# Reshaping a minibinder against a four-helix bundle protein

The target was a four-helix bundle protein from Bdellovibrionales, possibly one domain of a larger chain. Its site was an almost entirely helical surface, with hydrophobic side chains interspersed among polar and charged ones.

Target sequence: MNLEWEMSKFRTLDLAIEYYSLIERIKLPHHLREQIPRAASSVSLNLAEGNAKLSYLDKKRIYQIALGSFRESQTILKLGRVEDREVERVADHLGACLYKLTTFQVPNKQKSPSP

Starting binder, 68 residues: MTDREEIEEIVESVLERPLTPEERDAAHRQGSVIRRMAEPGKVAPALIRFARSMKPYVEAVRREEEQQ

The predicted pose of the binder on its target:
């Protein structure tokens, strides 16, 4: 477990924090404005929880919740027809980072034979 | 007492040592938004989880610096 892996997790949380902060400033219809904070904050909160877990399987489970919340927030942005280049750039980067965290493979010892 | 002091106290408690200036800046940058996200009554648990998320990163950075 090295600096690059720890930096990747830390940077993903930074991106999620930036994403939330950008979302706080965008224009959305009132009902979407009320809904999006929960989805957007869930990304950061679940990333922090996953980063703090010791087990790789626990981390993967929590990171999957974070990715799902991110996708929900993207759907809300699409419904609101958001056209903000910085939000789009941060979202693209954050989505890629979240996907990498969810696809981290457990060390080989636990690999089962094929079904 | 202040939001900043609370974040620093929780992170230092989890790390079990004082923060460097760089660590303090990161704690405030991320921790202040984490605090803002948390529901009333759930701020401290959220900040504790956040502090635990920082610990492996901080330890890795310091270990790398000691080798230089």
């Amino acid at each position: 477990m090295n600096l690059e892996w720890e930096m990747s997790k830390f940077r993903t949380l930074d991106l999620a924090i930036e994403y939330y902060s950008l979302i706080e400033r965008i224009k959305l219809p009132h009902h979407l404005r009320e809904q999006i904070p929960r989805a957007a904050s869930s990304v950061s909160l679940n990333l922090a929880e996953g980063n703090a877990k010791l087990s790789y399987l626990d981390k993967k489970r929590i990171y999957q919740i974070a990715l799902g919340s991110f996708r929900e927030s993207q759907t809300i942005l699409k419904l609101g027809r958001v056209e903000d280049r910085e939000v789009e750039r941060v979202a693209d980067h954050l989505g890629a980072c979240l996907y990498k965290l969810t696809t981290f493979q457990v060390p080989n010892k636990q690999k089962s034979p094929s079904p | 007492m202040t939001d900043r002091e609370e974040i620093e106290e929780i992170v230092e408690s989890v790390l079990e040592r004082p923060l460097t200036p760089e660590e303090r800046d990161a704690a405030h940058r991320q921790g202040s938004v984490i605090r803002r996200m948390a529901e009333p009554g759930k701020v401290a648990p959220a900040l504790i989880r956040f502090a635990r998320s920082m610990k492996p990163y901080v330890e890795a950075v310091r270990r790398e610096e000691e080798q230089q």

The binder approached with its second and third helices. Helix 2 covered the target's Ile17, Tyr20 and Leu45 and formed salt bridges to Asp14 and Glu24, while helix 3 lay along the target's Leu3, Met7, Phe10 and Leu13. All structures were predicted, and every effect came from comparing modelled interfaces rather than from measurement.

Substitutions always refer to the binder, and each step was built on and compared with the running best.

## Step 1: Ile34Ser and Val61Ile

Predicted affinity decreased with Ile34Ser and Val61Ile. Ile34 had rested against the target's Ile17 and Leu45, whereas Val61 only grazed Leu3. A small, polar serine may have left that hydrophobic patch uncovered, but the variant could not be placed reliably and neither change was tested alone.

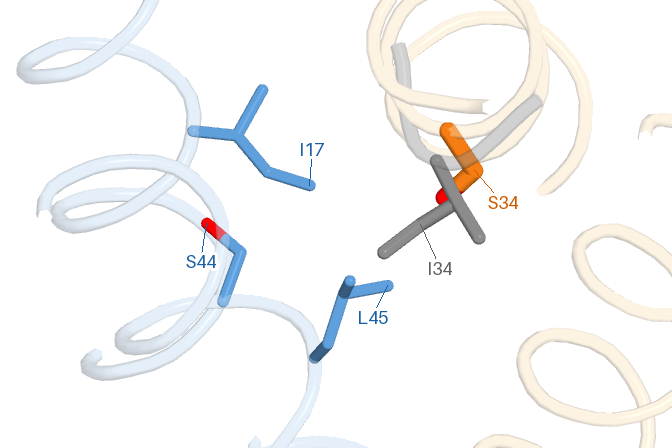
Ile34Ser beside the target's Ile17, Ser44 and Leu45, with the old side chain gray, the new one orange and target residues blue. The close-ups each come from a single predicted structure, whose polar contacts are dashed; the text goes by what most predictions agree on, which may be fewer bonds.

## Step 2: Arg36Tyr

Arg36Tyr was expected to reduce affinity sharply. Arginine had formed a salt bridge with the target's Glu24, and the variant had no dependable binding mode. Tyrosine lacks the positive charge, so the likely cost was that pairing.

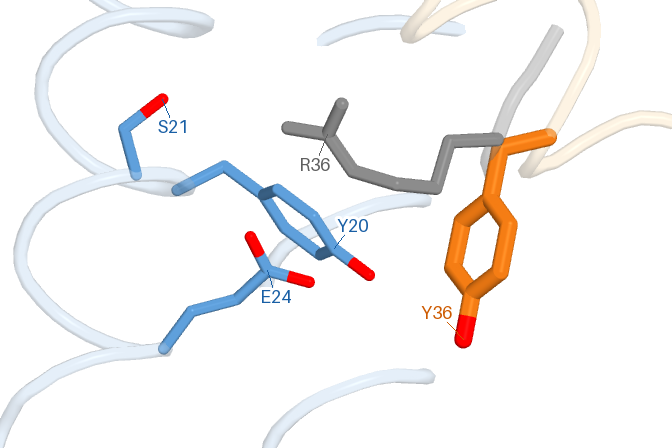
Arg36Tyr near the target's Tyr20, Ser21 and Glu24.

## Step 3: Glu59Asp

Glu59Asp outperformed the starting design in silico and became the running best. Neither acid made a consistent contact with the target, and the binder's Ser53 stopped packing against the target's Asn51. The contacts did not explain the gain.

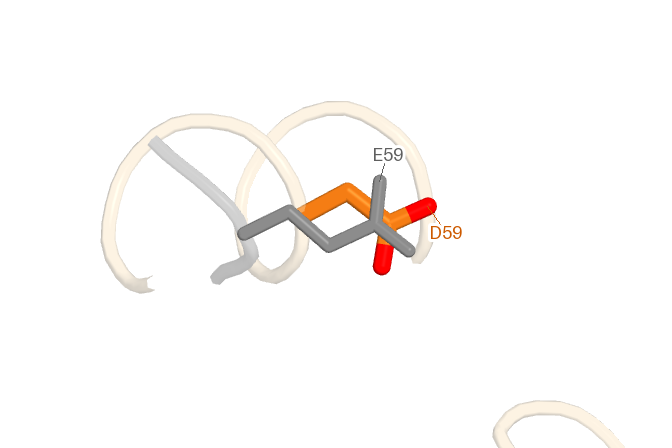
Glu59Asp, with no target residue near enough to draw.

## Step 4: Met54Tyr

With Met54Tyr, predicted affinity fell. Both side chains lay against the target's Phe10, so the ring found no new partner, while the binder's Gln30 lost its packing against the target's Asp14. The stiffer side chain may have disturbed the fit nearby, and Met54 stayed.

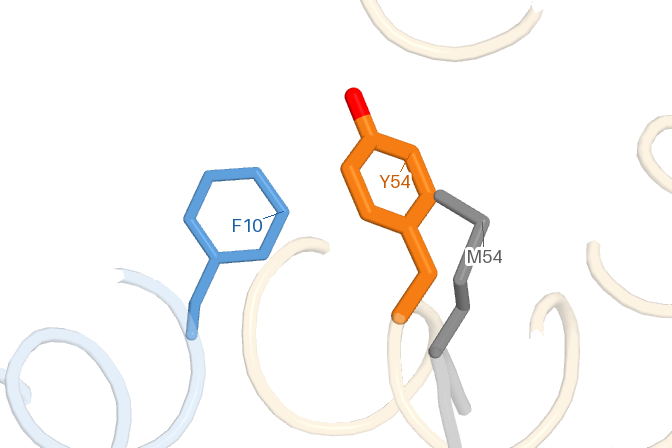
Met54Tyr against the target's Phe10.

## Step 5: Gln30Tyr, Met37Arg, Arg52Glu and Ala60Glu

The combination of Gln30Tyr, Met37Arg, Arg52Glu and Ala60Glu underperformed badly in silico, and its position on the target was uncertain. Gln30 had hydrogen-bonded to the target's Asp14 and the backbone of Phe10, Met37 had nestled among Tyr20, Ser41, Ser44 and Leu45, and Ala60 had met Leu3 and Glu6. Arg52 was peripheral. A charge in the uncharged pocket or an acid beside Glu6 could have been costly, though the effects could not be separated.

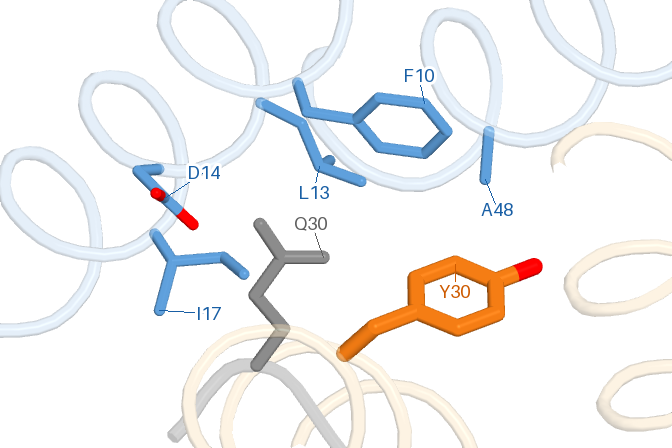
Gln30Tyr among the target's Phe10, Leu13, Asp14, Ile17 and Ala48.

## Step 6: Val33Leu

A large drop in predicted affinity followed Val33Leu. Valine had touched the target's Ile17 and Tyr20, but leucine kept only Ile17. The binder's Ile34 also lost Ile17, although Ser53 regained the target's Asn51. With these neighbours and in this orientation, the longer side chain apparently could not settle against Tyr20.

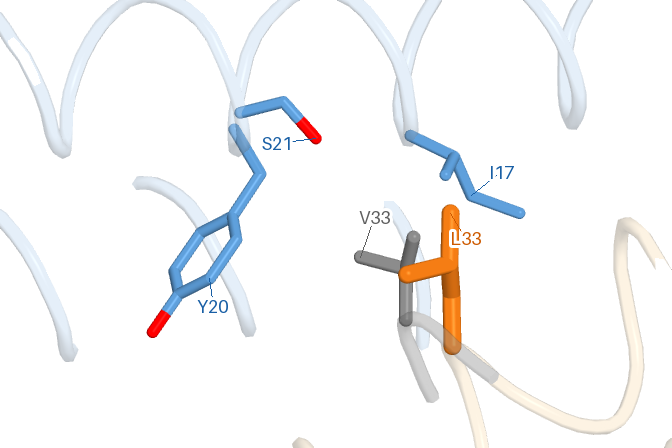
Val33Leu near the target's Ile17, Tyr20 and Ser21.

## Step 7: Pro56Ile

Pro56Ile was expected to lower affinity. Proline had brushed the target's Glu6 and Asn51, and isoleucine added only a glancing contact with Ala52. The binder's Ser53 gained a hydrogen bond to Asn51, but its Ala26 lost the target's Phe10, and Gln30 lost packing against Leu13 and Asp14. A hydrophobic group seemed to offer little at this polar edge.

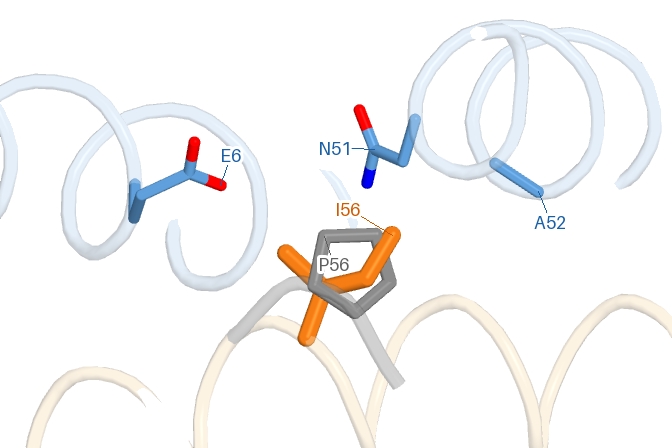
Pro56Ile beside the target's Glu6, Asn51 and Ala52.

## Step 8: Met54Tyr and Pro56Gln

Together, Met54Tyr and Pro56Gln raised predicted affinity substantially, and both entered the running best. Tyr54 kept methionine's contact with the target's Phe10, while Gln56 hydrogen-bonded to the backbone of Asn51, which proline's side chain could not do. The binder's Val33, Arg49 and Phe50 picked up the target's Ser21, Ala48 and Phe10, respectively. Meanwhile, its Ala26 and Gln30 lost packing against Phe10, and Arg29 lost its salt bridge to Asp14.

Since Met54Tyr alone had been unfavorable on the same background, glutamine appeared to make the difference, either by itself or in concert with the tyrosine.

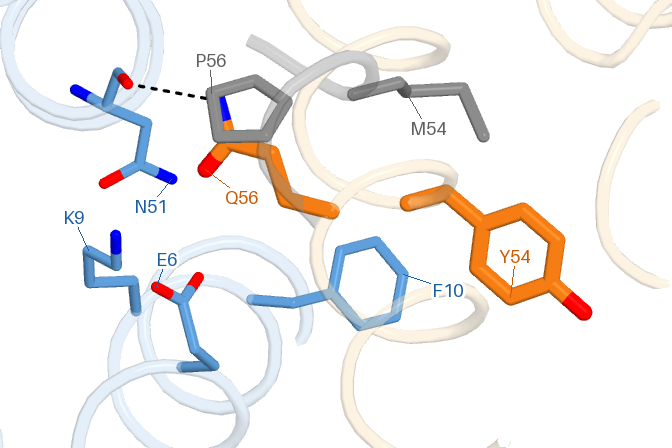
Pro56Gln and Met54Tyr with the target's Glu6, Lys9, Phe10 and Asn51.

## Step 9: Arg36Thr, Ser53Tyr, Tyr57Met and Val61Tyr

Arg36Thr, Ser53Tyr, Tyr57Met and Val61Tyr jointly caused a steep decrease in predicted affinity, and no reliable complex emerged. They removed the charge paired with the target's Glu24, the small hydroxyl side chain bonded to Asn51 and the ring covering Met7 and Phe10, while adding bulk near Leu3. Any of these might have contributed.

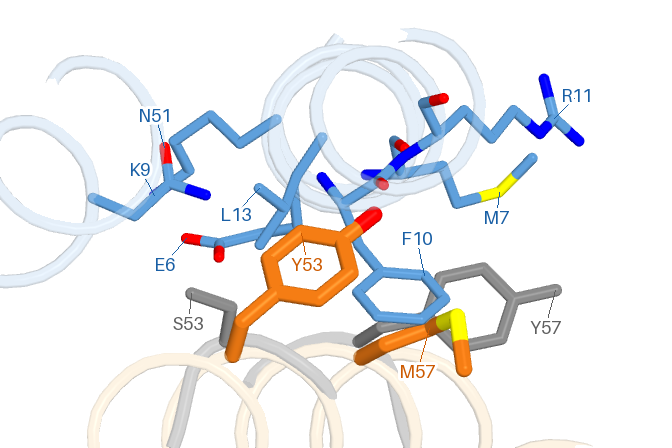
Ser53Tyr and Tyr57Met, laid onto the earlier design's pose, near the target's Met7, Phe10 and Asn51.

## Step 10: Ala60Pro

On its own, Ala60Pro strongly underperformed in silico. Alanine had sat against the target's Glu6, whereas the proline variant found no well-defined placement. Proline cannot donate a helical backbone hydrogen bond, so it plausibly distorted this stretch of helix 3.

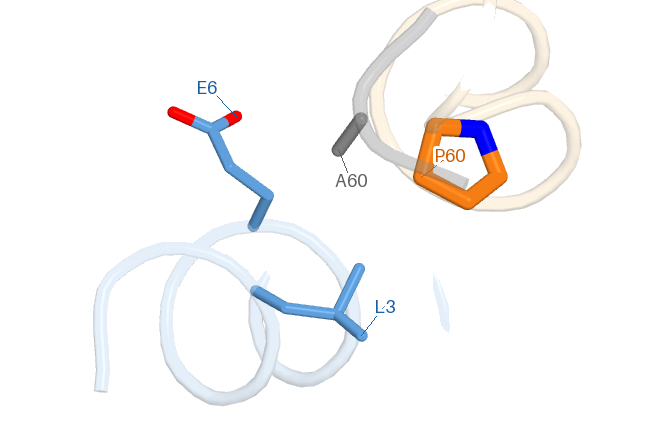
Ala60Pro, laid onto the earlier design's pose, beside the target's Leu3 and Glu6.

## Step 11: Gln30Phe and Arg36Ser

Pairing Gln30Phe with Arg36Ser was expected to reduce affinity severely, and the docking became uncertain. Gln30 had hydrogen-bonded to the target's Asp14 and packed against Ile17, and Arg36 had paired with Glu24. Phenylalanine could not supply those hydrogen bonds, nor serine the charge, so helix 2 probably lost two polar anchors at once.

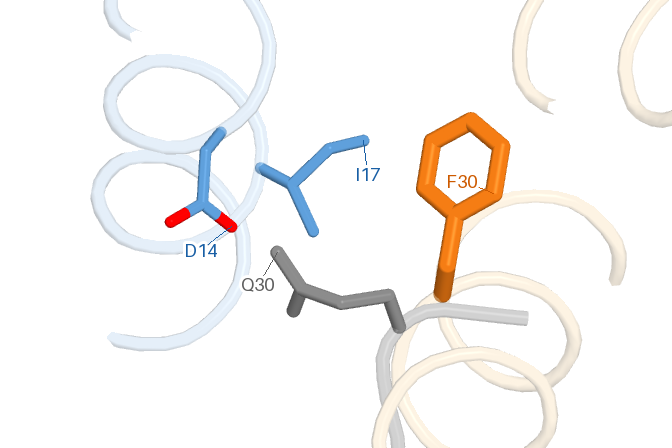
Gln30Phe near the target's Asp14 and Ile17.

## Step 12: Arg36Met, Ala46Ile, Arg63Pro and Glu64Thr

Predicted affinity plunged with Arg36Met, Ala46Ile, Arg63Pro and Glu64Thr, and the binder could not be positioned with confidence. Ala46 and Arg63 had only skimmed the target's Leu45 and Glu6, while Glu64 had leaned on Leu3. Removing the charge opposite Glu24 and putting proline into a helix were both plausible causes.

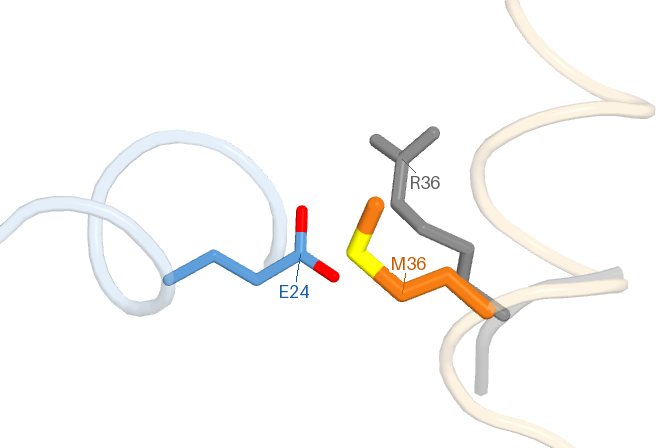
Arg36Met, laid onto the earlier design's pose, opposite the target's Glu24.

## Step 13: Gln30Tyr, Val33Leu, Ile34Thr and Met37Asn

The set of Gln30Tyr, Val33Leu, Ile34Thr and Met37Asn was expected to enhance affinity and became the running best. The binder shifted on the target. Leu33 left Ile17 and Ser21 and took over methionine's former pocket of Tyr20, Ser41, Ser44 and Leu45. Asn37 hydrogen-bonded to Tyr20 and Ser41. Tyr30 gave up glutamine's bonds to Asp14 and packed against Ile17 and Ser44, while Thr34 left Ile17 and merely brushed Leu45.

Along helix 3, Arg49, Tyr57 and Arg63 gained the target's Ala52, Arg11 and Leu3, respectively, while Gln56 lost its bond to Asn51 and Ala60 its packing against Glu6. Leucine at 33 had been unfavorable alone, and one reading is that shortening residue 37 vacated a pocket for it. No single substitution could be credited.

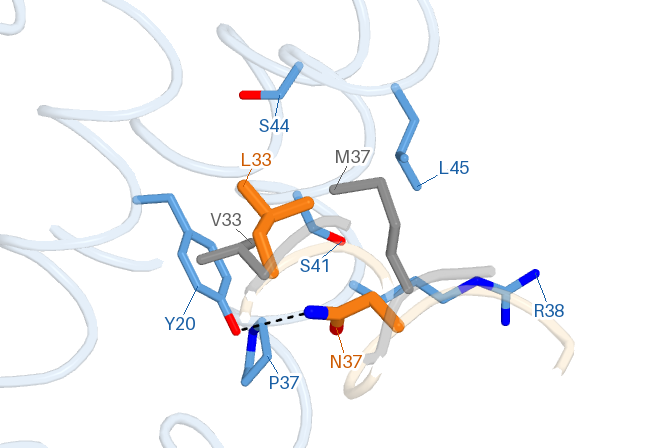
Met37Asn and Val33Leu, with the old binder laid onto the new pose, near the target's Tyr20, Ser41, Ser44 and Leu45.

## Step 14: Tyr30Phe, Asn37Tyr, Gln56Asn and Tyr57Leu

A variant carrying Tyr30Phe, Asn37Tyr, Gln56Asn and Tyr57Leu underperformed by a wide margin in silico. Phe30 added the target's Leu45 and Ala48. Tyr37 packed against Tyr20, Pro37 and Ser41 but kept only the hydrogen bond to Tyr20. Asn56 remained marginal, and Leu57 traded Arg11 for Glu6.

The binder's Phe50 and Ala60 gained the target's Leu13 and Glu6, while Val61 and Arg63 lost Met7 and Leu3. The extra packing may not have compensated for the missing Ser41 bond or the ring at 57.

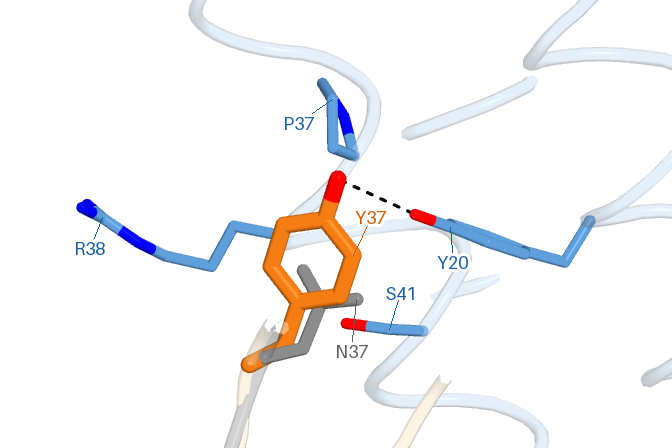
Asn37Tyr among the target's Tyr20, Pro37, Arg38 and Ser41.

## Step 15: Ala60Tyr

Ala60Tyr markedly decreased predicted affinity and left no trustworthy binding mode. Alanine had lain just within reach of the target's Leu3, Glu6 and Met7. The gap was probably too narrow for an aromatic ring.

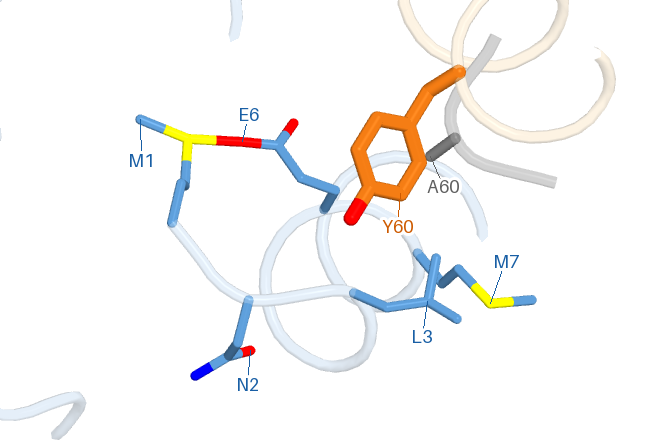
Ala60Tyr near the target's Met1, Asn2, Leu3, Glu6 and Met7.

## Step 16: Phe50Ile

Phe50Ile was expected to reduce affinity greatly. Phenylalanine had spanned the target's Phe10 and Ile17, whereas isoleucine met only Leu13. The binder's Tyr30, Tyr57 and Val61 also lost the target's Ser44, Arg11 and Met7, respectively, suggesting that the ring had helped seat both helices.

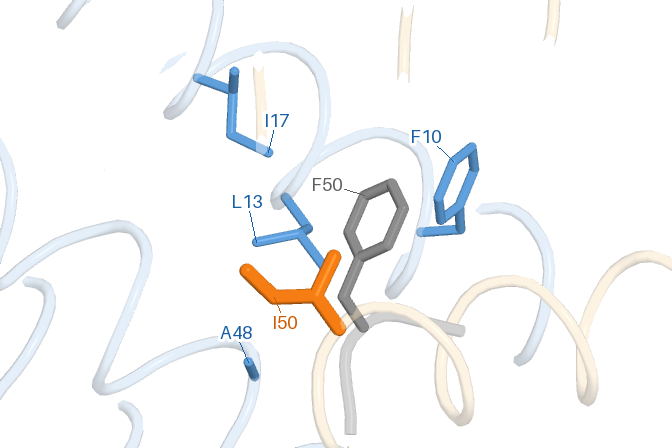
Phe50Ile among the target's Phe10, Leu13, Ile17 and Ala48.

## The final design

The overall best came from step 13 and carried Gln30Tyr, Val33Leu, Ile34Thr, Met37Asn, Met54Tyr, Pro56Gln and Glu59Asp. It far outperformed the start in silico, with a confidently predicted interface.

Final sequence: MTDREEIEEIVESVLERPLTPEERDAAHRYGSLTRRNAEPGKVAPALIRFARSYKQYVDAVRREEEQQ

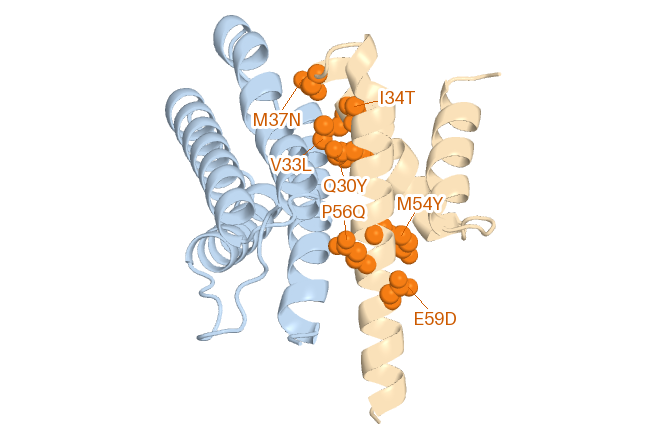
The final complex, with the target pale blue, the binder pale orange and side chains that differ from the start as orange spheres.

## What this target wants from a binder

The predictions favored hydrophobic cover along the target's Met7, Phe10 and Ile17, supplied by the binder's Tyr30, Phe50, Tyr54 and Tyr57, with Val61, Arg63 and Glu64 extending over Met7 and Leu3. The ring at 50 had the most direct support. The pocket between the target's Tyr20 and Leu45 suited a nonpolar side chain, finally Leu33, accompanied by a compact Asn37 bonding to Tyr20 and Ser41.

They also favored arginine at binder position 36 opposite the target's Glu24, since every variant lacking it fared far worse. Small, polar Ser53 matched the target's Asn51, and glutamine at 56 helped alongside Tyr54, although its hydrogen bond did not persist.

The changes to avoid, by these predictions, were losing the charge at 36, replacing Phe50 with isoleucine, and putting proline or a bulky ring at 60. Leu33 and Tyr54 were each unfavorable alone and advanced only with accompanying substitutions, so they were best treated as parts of those combinations.